Engineer: A loop tyrosine sits amid the site on our target, a universal stress protein family member from Pseudomonadota.

The target sequence is: MYFKNLLVAVDGSDHAMKALELAVQLEDKFDSNLHILSVYRHYGMFESSHSLVRPRQELAGPDEALRQIAQEIVDMAAKRAEELGATGIKKVVKRGKAARTILEYSKDKGIDCIVMGKRGIGDGGGGLLGSTSNRVATLAHCTCITVK

The starting 66-residue minibinder is: MSISEQIEMLKNKLRLYKKVKFLLEEMLKKMGKDSEDRDELIRFIRAIKKFIIILEIKIKALEKKQ

Structure prediction before any mutation:
Amino acid sequence: MYFKNLLVAVDGSDHAMKALELAVQLEDKFDSNLHILSVYRHYGMFESSHSLVRPRQELAGPDEALRQIAQEIVDMAAKRAEELGATGIKKVVKRGKAARTILEYSKDKGIDCIVMGKRGIGDGGGGLLGSTSNRVATLAHCTCITVK
Amino acid sequence: MSISEQIEMLKNKLRLYKKVKFLLEEMLKKMGKDSEDRDELIRFIRAIKKFIIILEIKIKALEKKQ
């Protein structure tokens, strides 16, 4: 079993960065292609009376800001991966629901291993995985590794 | 890019991130406790808070060099 195409999903959390560190070790060991993905959401139109972002002046105002933050997350993760010795990193930002987007990207790009952080909000009774990690691990067509 | 220009660019980004954080926090208040999107929003707010702190530290460091 070979890990040729690795995906690590990052969200700026420490758990995601631990997942990234493992993914870099796998990339080094198996000479993998490493994809670093951050997913952001569109959070509907903000009512004009409550908006600090001016939708009329910037049609993609809140959406563009969220995209920029997701890009920062990916850039920071890629920089960390490069510091750890990774090469040939593909940085990816996608818009959508996290689990669905991770699964769709994985199928589209032939990802054969998904590496994710364990649940960052770990107060669930008996649950060991966050909702995104649980859905990805349940529905993925490939190996999933969740990192504590 | 000069130190002064770097500081101004970072301050603009900081202002943007603070505005987005406020927007998302207001959305979180309006979101039902049983919304499936709530956990994703909380994580993103947490990430923004982290980047705000990083920006503040970087700006302070550059300002000491002026």
């Amino acid at each position: 079993m070979y890990f040729k195409n690795l995906l690590v999903a990052v969200d700026g959390s420490d758990h995601a960065m631990k997942a990234l560190e493992l993914a870099v070790q796998l990339e080094d060991k198996f000479d993998s292609n490493l994809h670093i993905l951050s997913v952001y959401r569109h959070y509907g139109m903000f009512e004009s009376s409550h908006s600090l972002v001016r939708p009329r002046q910037e049609l993609a105002g809140p959406d563009e800001a969220l995209r920029q933050i997701a890009q920062e997350i990916v850039d920071m993760a890629a920089k960390r991966a490069e510091e750890l010795g990774a090469t040939g990193i593909k940085k990816v930002v996608k818009r959508g629901k996290a689990a669905r987007t991770i699964l769709e990207y994985s199928k589209d790009k032939g990802i054969d291993c998904i590496v994710m952080g364990k649940r960052g909000i770990g107060d669930g009774g008996g649950g060991l995985l966050g909702s995104t990690s649980n859905r990805v691990a349940t529905l993925a067509h490939c190996t999933c590794i969740t990192v504590k | 890019m000069s130190i002064s220009e770097q500081i101004e660019m970072l301050k603009n980004k900081l202002r943007l991130y603070k505005k987005v954080k406020f927007l998302l926090e207001e959305m979180l208040k309006k979101m039902g406790k049983d919304s499936e999107d709530r956990d994703e929003l909380i994580r993103f707010i947490r990430a923004i808070k982290k980047f705000i702190i990083i920006l503040e530290i970087k700006i302070k460091a550059l300002e000491k060099k002026q």

Analyst: The binder's two helices both touch that tyrosine. All structures and binding outcomes here are computed, not measured.

Engineer: In the binder, Lys13 and Lys50 form salt bridges with target Glu72 and Asp14, while Leu23 and Met27 touch target Phe46 and Tyr43. Would you keep or drop Lys13→Ala, Leu23→Glu, Met27→Phe and Lys50→Leu together?

Analyst: Drop them; predicted binding suffers badly. No reliable pose emerges. Lost salt bridges or a charge against Phe46 might be responsible.

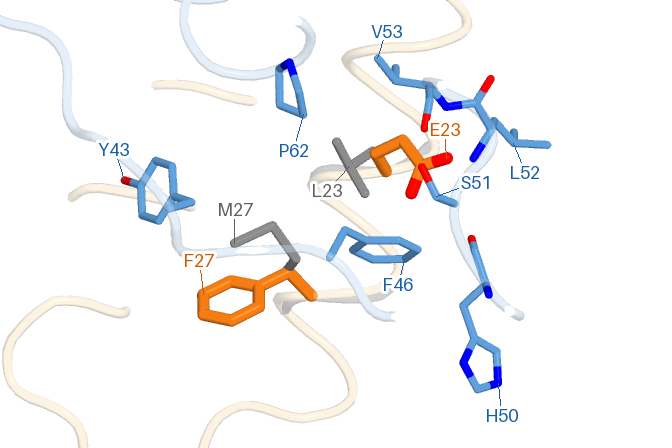
Met27→Phe and Leu23→Glu overlaid on the earlier pose near target Tyr43 and Phe46, with old side chains gray, new ones orange and target residues blue. The close-ups each come from a single predicted structure, whose polar contacts are dashed; the text follows the consensus of the predictions, so the two can differ.

Engineer: Binder Leu16 touches target Ala65, and Glu40 pairs with target Arg41 and hydrogen-bonds to Ala98's backbone. How would you classify Leu16→Phe with Glu40→Arg?

Analyst: Strongly detrimental in the prediction, with no dependable placement. Arginine may repel Arg41, though neither mutation is isolated.

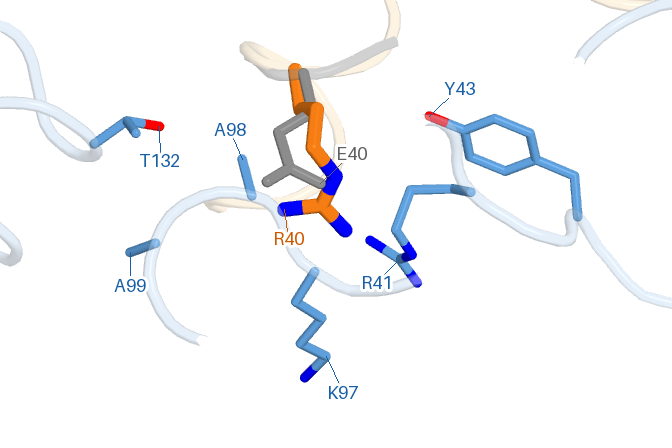
Glu40→Arg overlaid on the earlier pose near target Arg41 and Ala98.

Engineer: Can I order Met27→Ile, on the first helix against target Tyr43, without losing binding?

Analyst: Yes, binding is expected to improve, so this becomes the working design. Ile27 touches both Tyr43 and Phe46. A branched side chain may suit this aromatic loop better than flexible methionine.

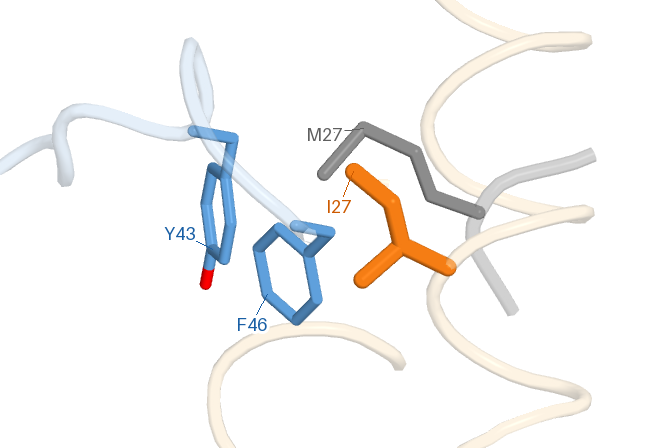
Met27→Ile beside target Tyr43 and Phe46.

Engineer: On the second helix, Glu40 holds target Arg41, and Phe44 rests against target Tyr40, Leu66 and Ile69. What are Glu40→Asp and Phe44→Asp likely to do?

Analyst: Enhance predicted binding, so both stay. Asp40 keeps the Arg41 and Ala98 bonds and adds a backbone hydrogen bond with target Tyr43. Asp44 also hydrogen-bonds to Tyr43 and still touches Leu66. Polar bonds may repay the lost ring, but the credit is joint.

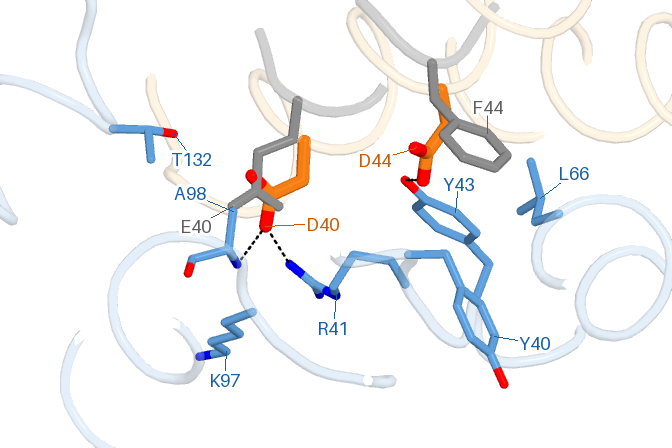
Glu40→Asp and Phe44→Asp among target Arg41, Tyr43 and Leu66.

Engineer: Binder Asp39 hydrogen-bonds to target Ser131, and Arg46 contacts target Ile121 and Gly122. Is Asp39→Glu with Arg46→Gly better or worse?

Analyst: Better; modelled binding improves, and both carry forward. Glu39 keeps that bond and reaches the backbone of target Ser131 and Thr132, while Gly46 only grazes Ile121. The longer acid's reach may outweigh arginine's lost contacts.

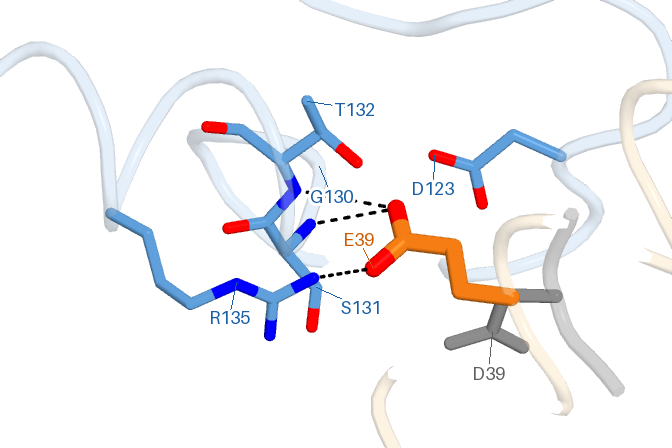
Asp39→Glu beside target Ser131 and Thr132.

Engineer: Binder Arg15 has no steady partner, Ile42 touches target Gly122, Ile48 target Ile69, and Lys50 target Gly12 and Ile121. How would a design with Arg15→Ala, Ile42→Glu, Ile48→Ala and Lys50→Leu fare?

Analyst: It is predicted to beat the working design, and replaces it. Ala15 stays unengaged, and Glu42 and Ala48 make little contact. Leu50 trades a hydrogen bond to Gly12's backbone for packing and retains Ile121. That nonpolar fit may help, though the mutations come together.

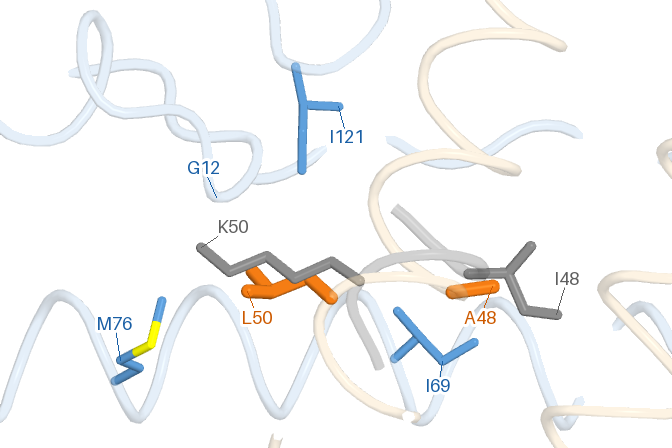
Lys50→Leu and Ile48→Ala near target Gly12, Ile69 and Ile121.

Engineer: Would you keep or drop Leu16→Val, where leucine meets target Ala65?

Analyst: Either way; predicted binding hardly shifts, so Leu16 stays. Valine touches target Leu59 instead, perhaps an even exchange of nonpolar contacts.

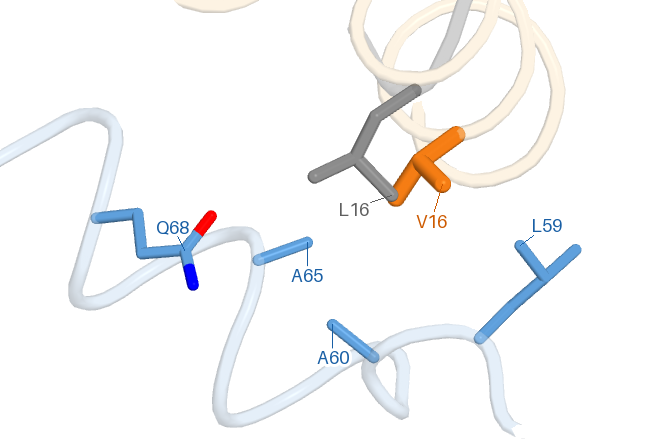
Leu16→Val near target Leu59 and Ala65.

Engineer: Binder Lys13 pairs with target Glu72. Is Lys13→Leu enhancing, neutral or detrimental?

Analyst: Severely detrimental to computed affinity. The pose changes, with leucine lying against target Ile69 and Glu72. The salt bridge probably helps align the binder along this target helix.

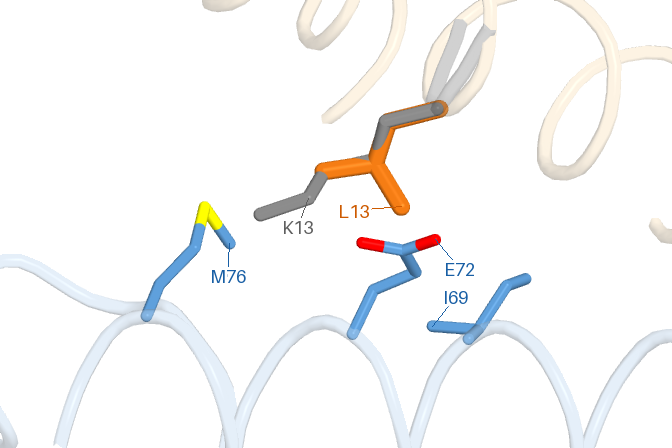
Lys13→Leu near target Ile69 and Glu72, with the old binder overlaid on the new pose.

Engineer: Binder Leu16 and Val20 share target Ala65, and Val20 also touches target Leu66. Can I safely order Leu16→Tyr with Val20→Arg?

Analyst: No, predicted binding drops steeply, and no convincing complex forms. Either large side chain could crowd the target helix, and arginine may bury a charge.

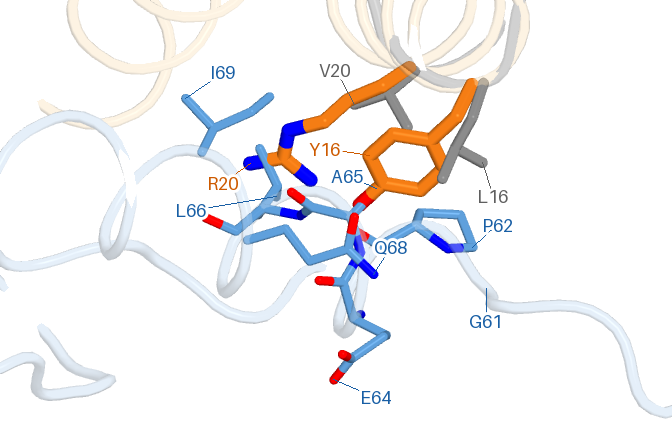
Leu16→Tyr and Val20→Arg overlaid on the earlier pose near target Ala65 and Leu66.

Engineer: Binder Asp37 forms a salt bridge with target Arg41. What's Asp37→Glu likely to do?

Analyst: Little, by the prediction, so Asp37 remains. Glutamate keeps the bridge and adds packing against Arg41, suggesting that either length delivers the charge.

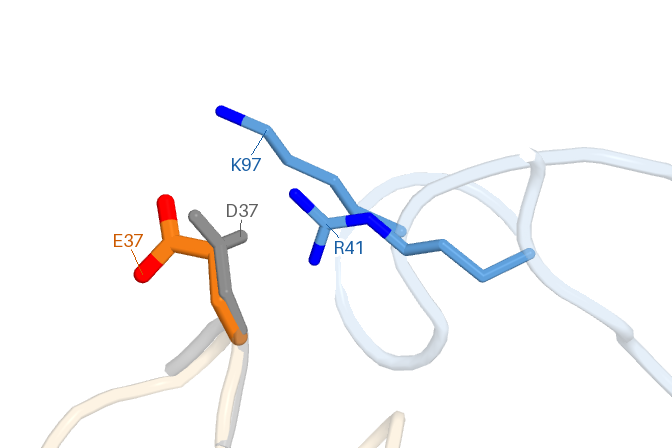
Asp37→Glu beside target Arg41 and Lys97.

Engineer: Binder Lys30 lacks a stable contact, while Phe51 lies on target Glu72, Ile73 and Met76. Does Lys30→Gln with Phe51→Glu bind better or worse?

Analyst: Far worse, as modelled. The binder shifts, with Gln30 just brushing target Met45 and Leu59, and Glu51 target Gly122. Replacing the ring with an acid near Glu72 seems the likelier cause.

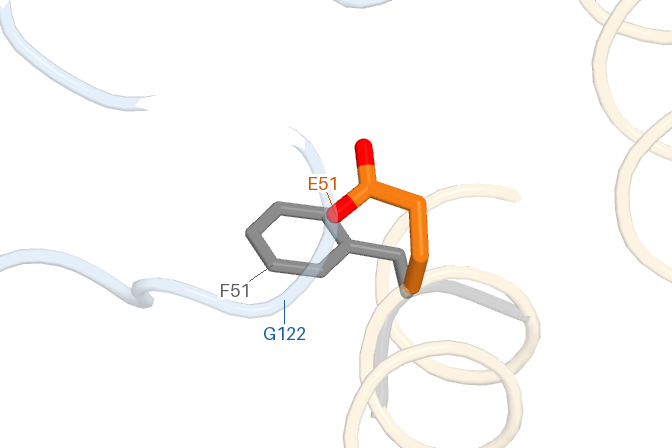
Phe51→Glu near target Gly122, with the old binder overlaid on the new pose.

Engineer: Binder Asp40 bonds to target Arg41 and Ala98. Were the design to carry Asp40→Pro, how would it fare?

Analyst: Much worse in predicted binding. Proline touches Arg41 but makes neither bond, and binder Glu39 loses its hydrogen bonds to target Thr132. Besides removing the charge, proline may distort the helix.

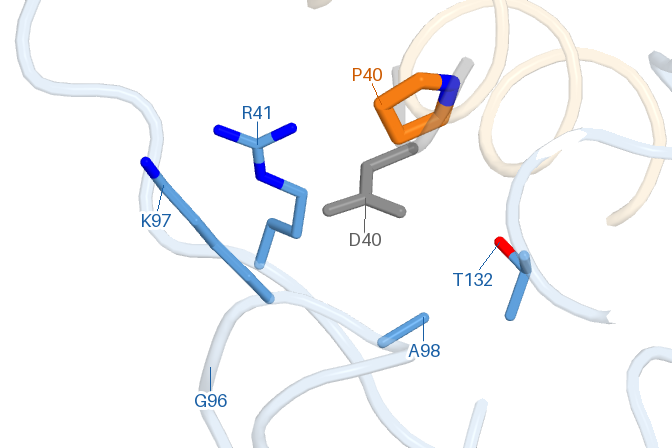
Asp40→Pro near target Arg41, Ala98 and Thr132.

Engineer: Binder Leu50 sits against target Gly12 and Ile121. Keep or drop Leu50→Ser?

Analyst: Drop it; predicted binding suffers. Serine scarcely reaches Ile121, and a new contact between binder Ile54 and target Met76 doesn't compensate. This spot seems to favor nonpolar bulk.

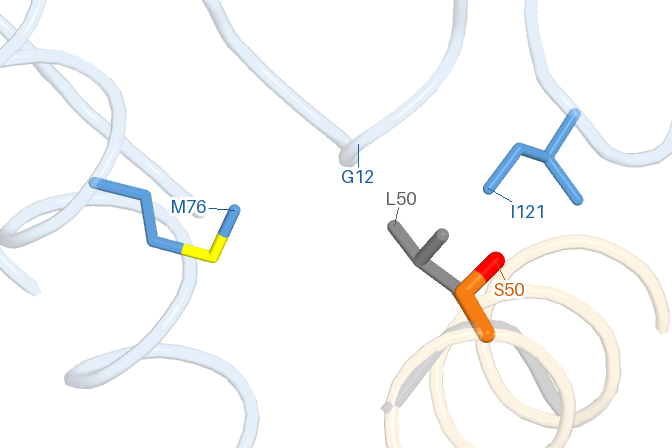
Leu50→Ser near target Gly12 and Ile121.

Engineer: Binder Ile27 touches target Tyr43 and Phe46. How would you classify Ile27→Leu?

Analyst: Neutral for predicted affinity, so Ile27 stays. Leucine keeps only Tyr43, suggesting that the Phe46 contact is dispensable from this position.

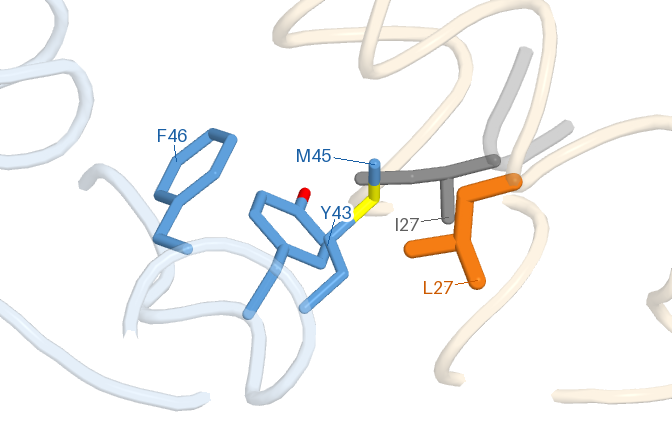
Ile27→Leu beside target Tyr43, Met45 and Phe46.

Engineer: Binder Leu24 contacts target Tyr43 and Leu66, and Asp40 holds target Arg41 and Ala98. Can I order Leu24→Tyr with Asp40→Met without worry?

Analyst: No, expected binding falls sharply, leaving no trustworthy pose. Methionine cannot form the salt bridge, and tyrosine may crowd its neighbors; either could explain it.

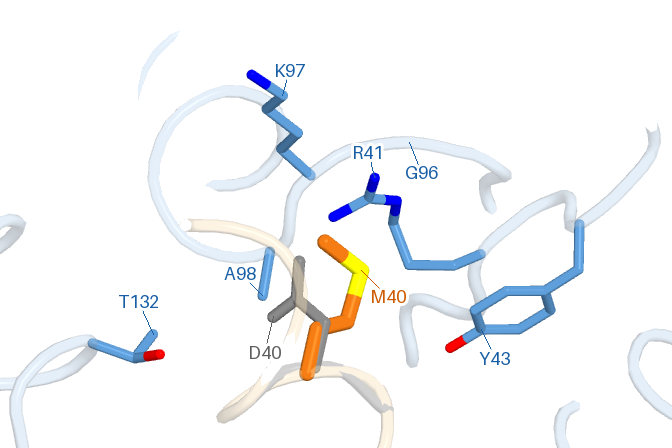
Asp40→Met overlaid on the earlier pose near target Arg41 and Ala98.

Engineer: Binder Leu16 rests on target Ala65. What's Leu16→Ser likely to do?

Analyst: Enhance binding, the prediction says, so it is kept. Serine only skims target Ala60 and Ala65. Binder Val20 gains target Phe46, while Ile27 trades Phe46 for target Met45. A smaller residue may let the helix resettle, but serine's own contacts don't explain the gain.

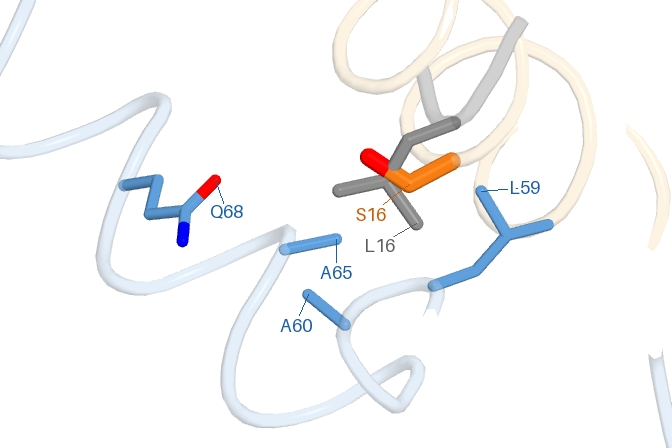
Leu16→Ser near target Ala60 and Ala65.

Engineer: Which design is best overall?

Analyst: That one, with a confident interface and far better predicted binding than the start. It carries Arg15→Ala, Leu16→Ser, Met27→Ile, Asp39→Glu, Glu40→Asp, Ile42→Glu, Phe44→Asp, Arg46→Gly, Ile48→Ala and Lys50→Leu.

Its sequence is: MSISEQIEMLKNKLASYKKVKFLLEEILKKMGKDSEDREDLERDIGAAKLFIIILEIKIKALEKKQ

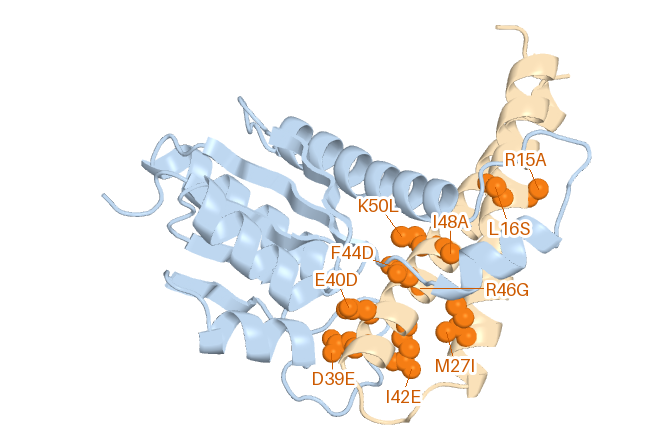
The final complex, with the target pale blue, the binder pale orange and side chains that differ from the start as orange spheres.

Engineer: What does this target want from a binder?

Analyst: On the first helix, the predictions favor Lys13 paired with target Glu72, a small serine at 16, and aliphatic residues at 20, 23, 24 and 27 against the patch around target Tyr43, Phe46 and Leu66.

On the second, they favor acids at 37 and 40 for target Arg41, Glu39 for target Ser131 and Thr132, and Asp44 for target Tyr43, though the mutations at 39, 40 and 44 succeed in combinations that don't isolate them. Binder Arg43, never varied, pairs with target Asp11. Nonpolar Leu50 and Phe51 cover target Ile121 and Met76, respectively.

They disfavor losing the charge at 13, proline at 40 and serine at 50. On weaker evidence from combined mutations, they also disfavor bulky residues at 16, 20 or 24, arginine or methionine at 40, and an acid at 51.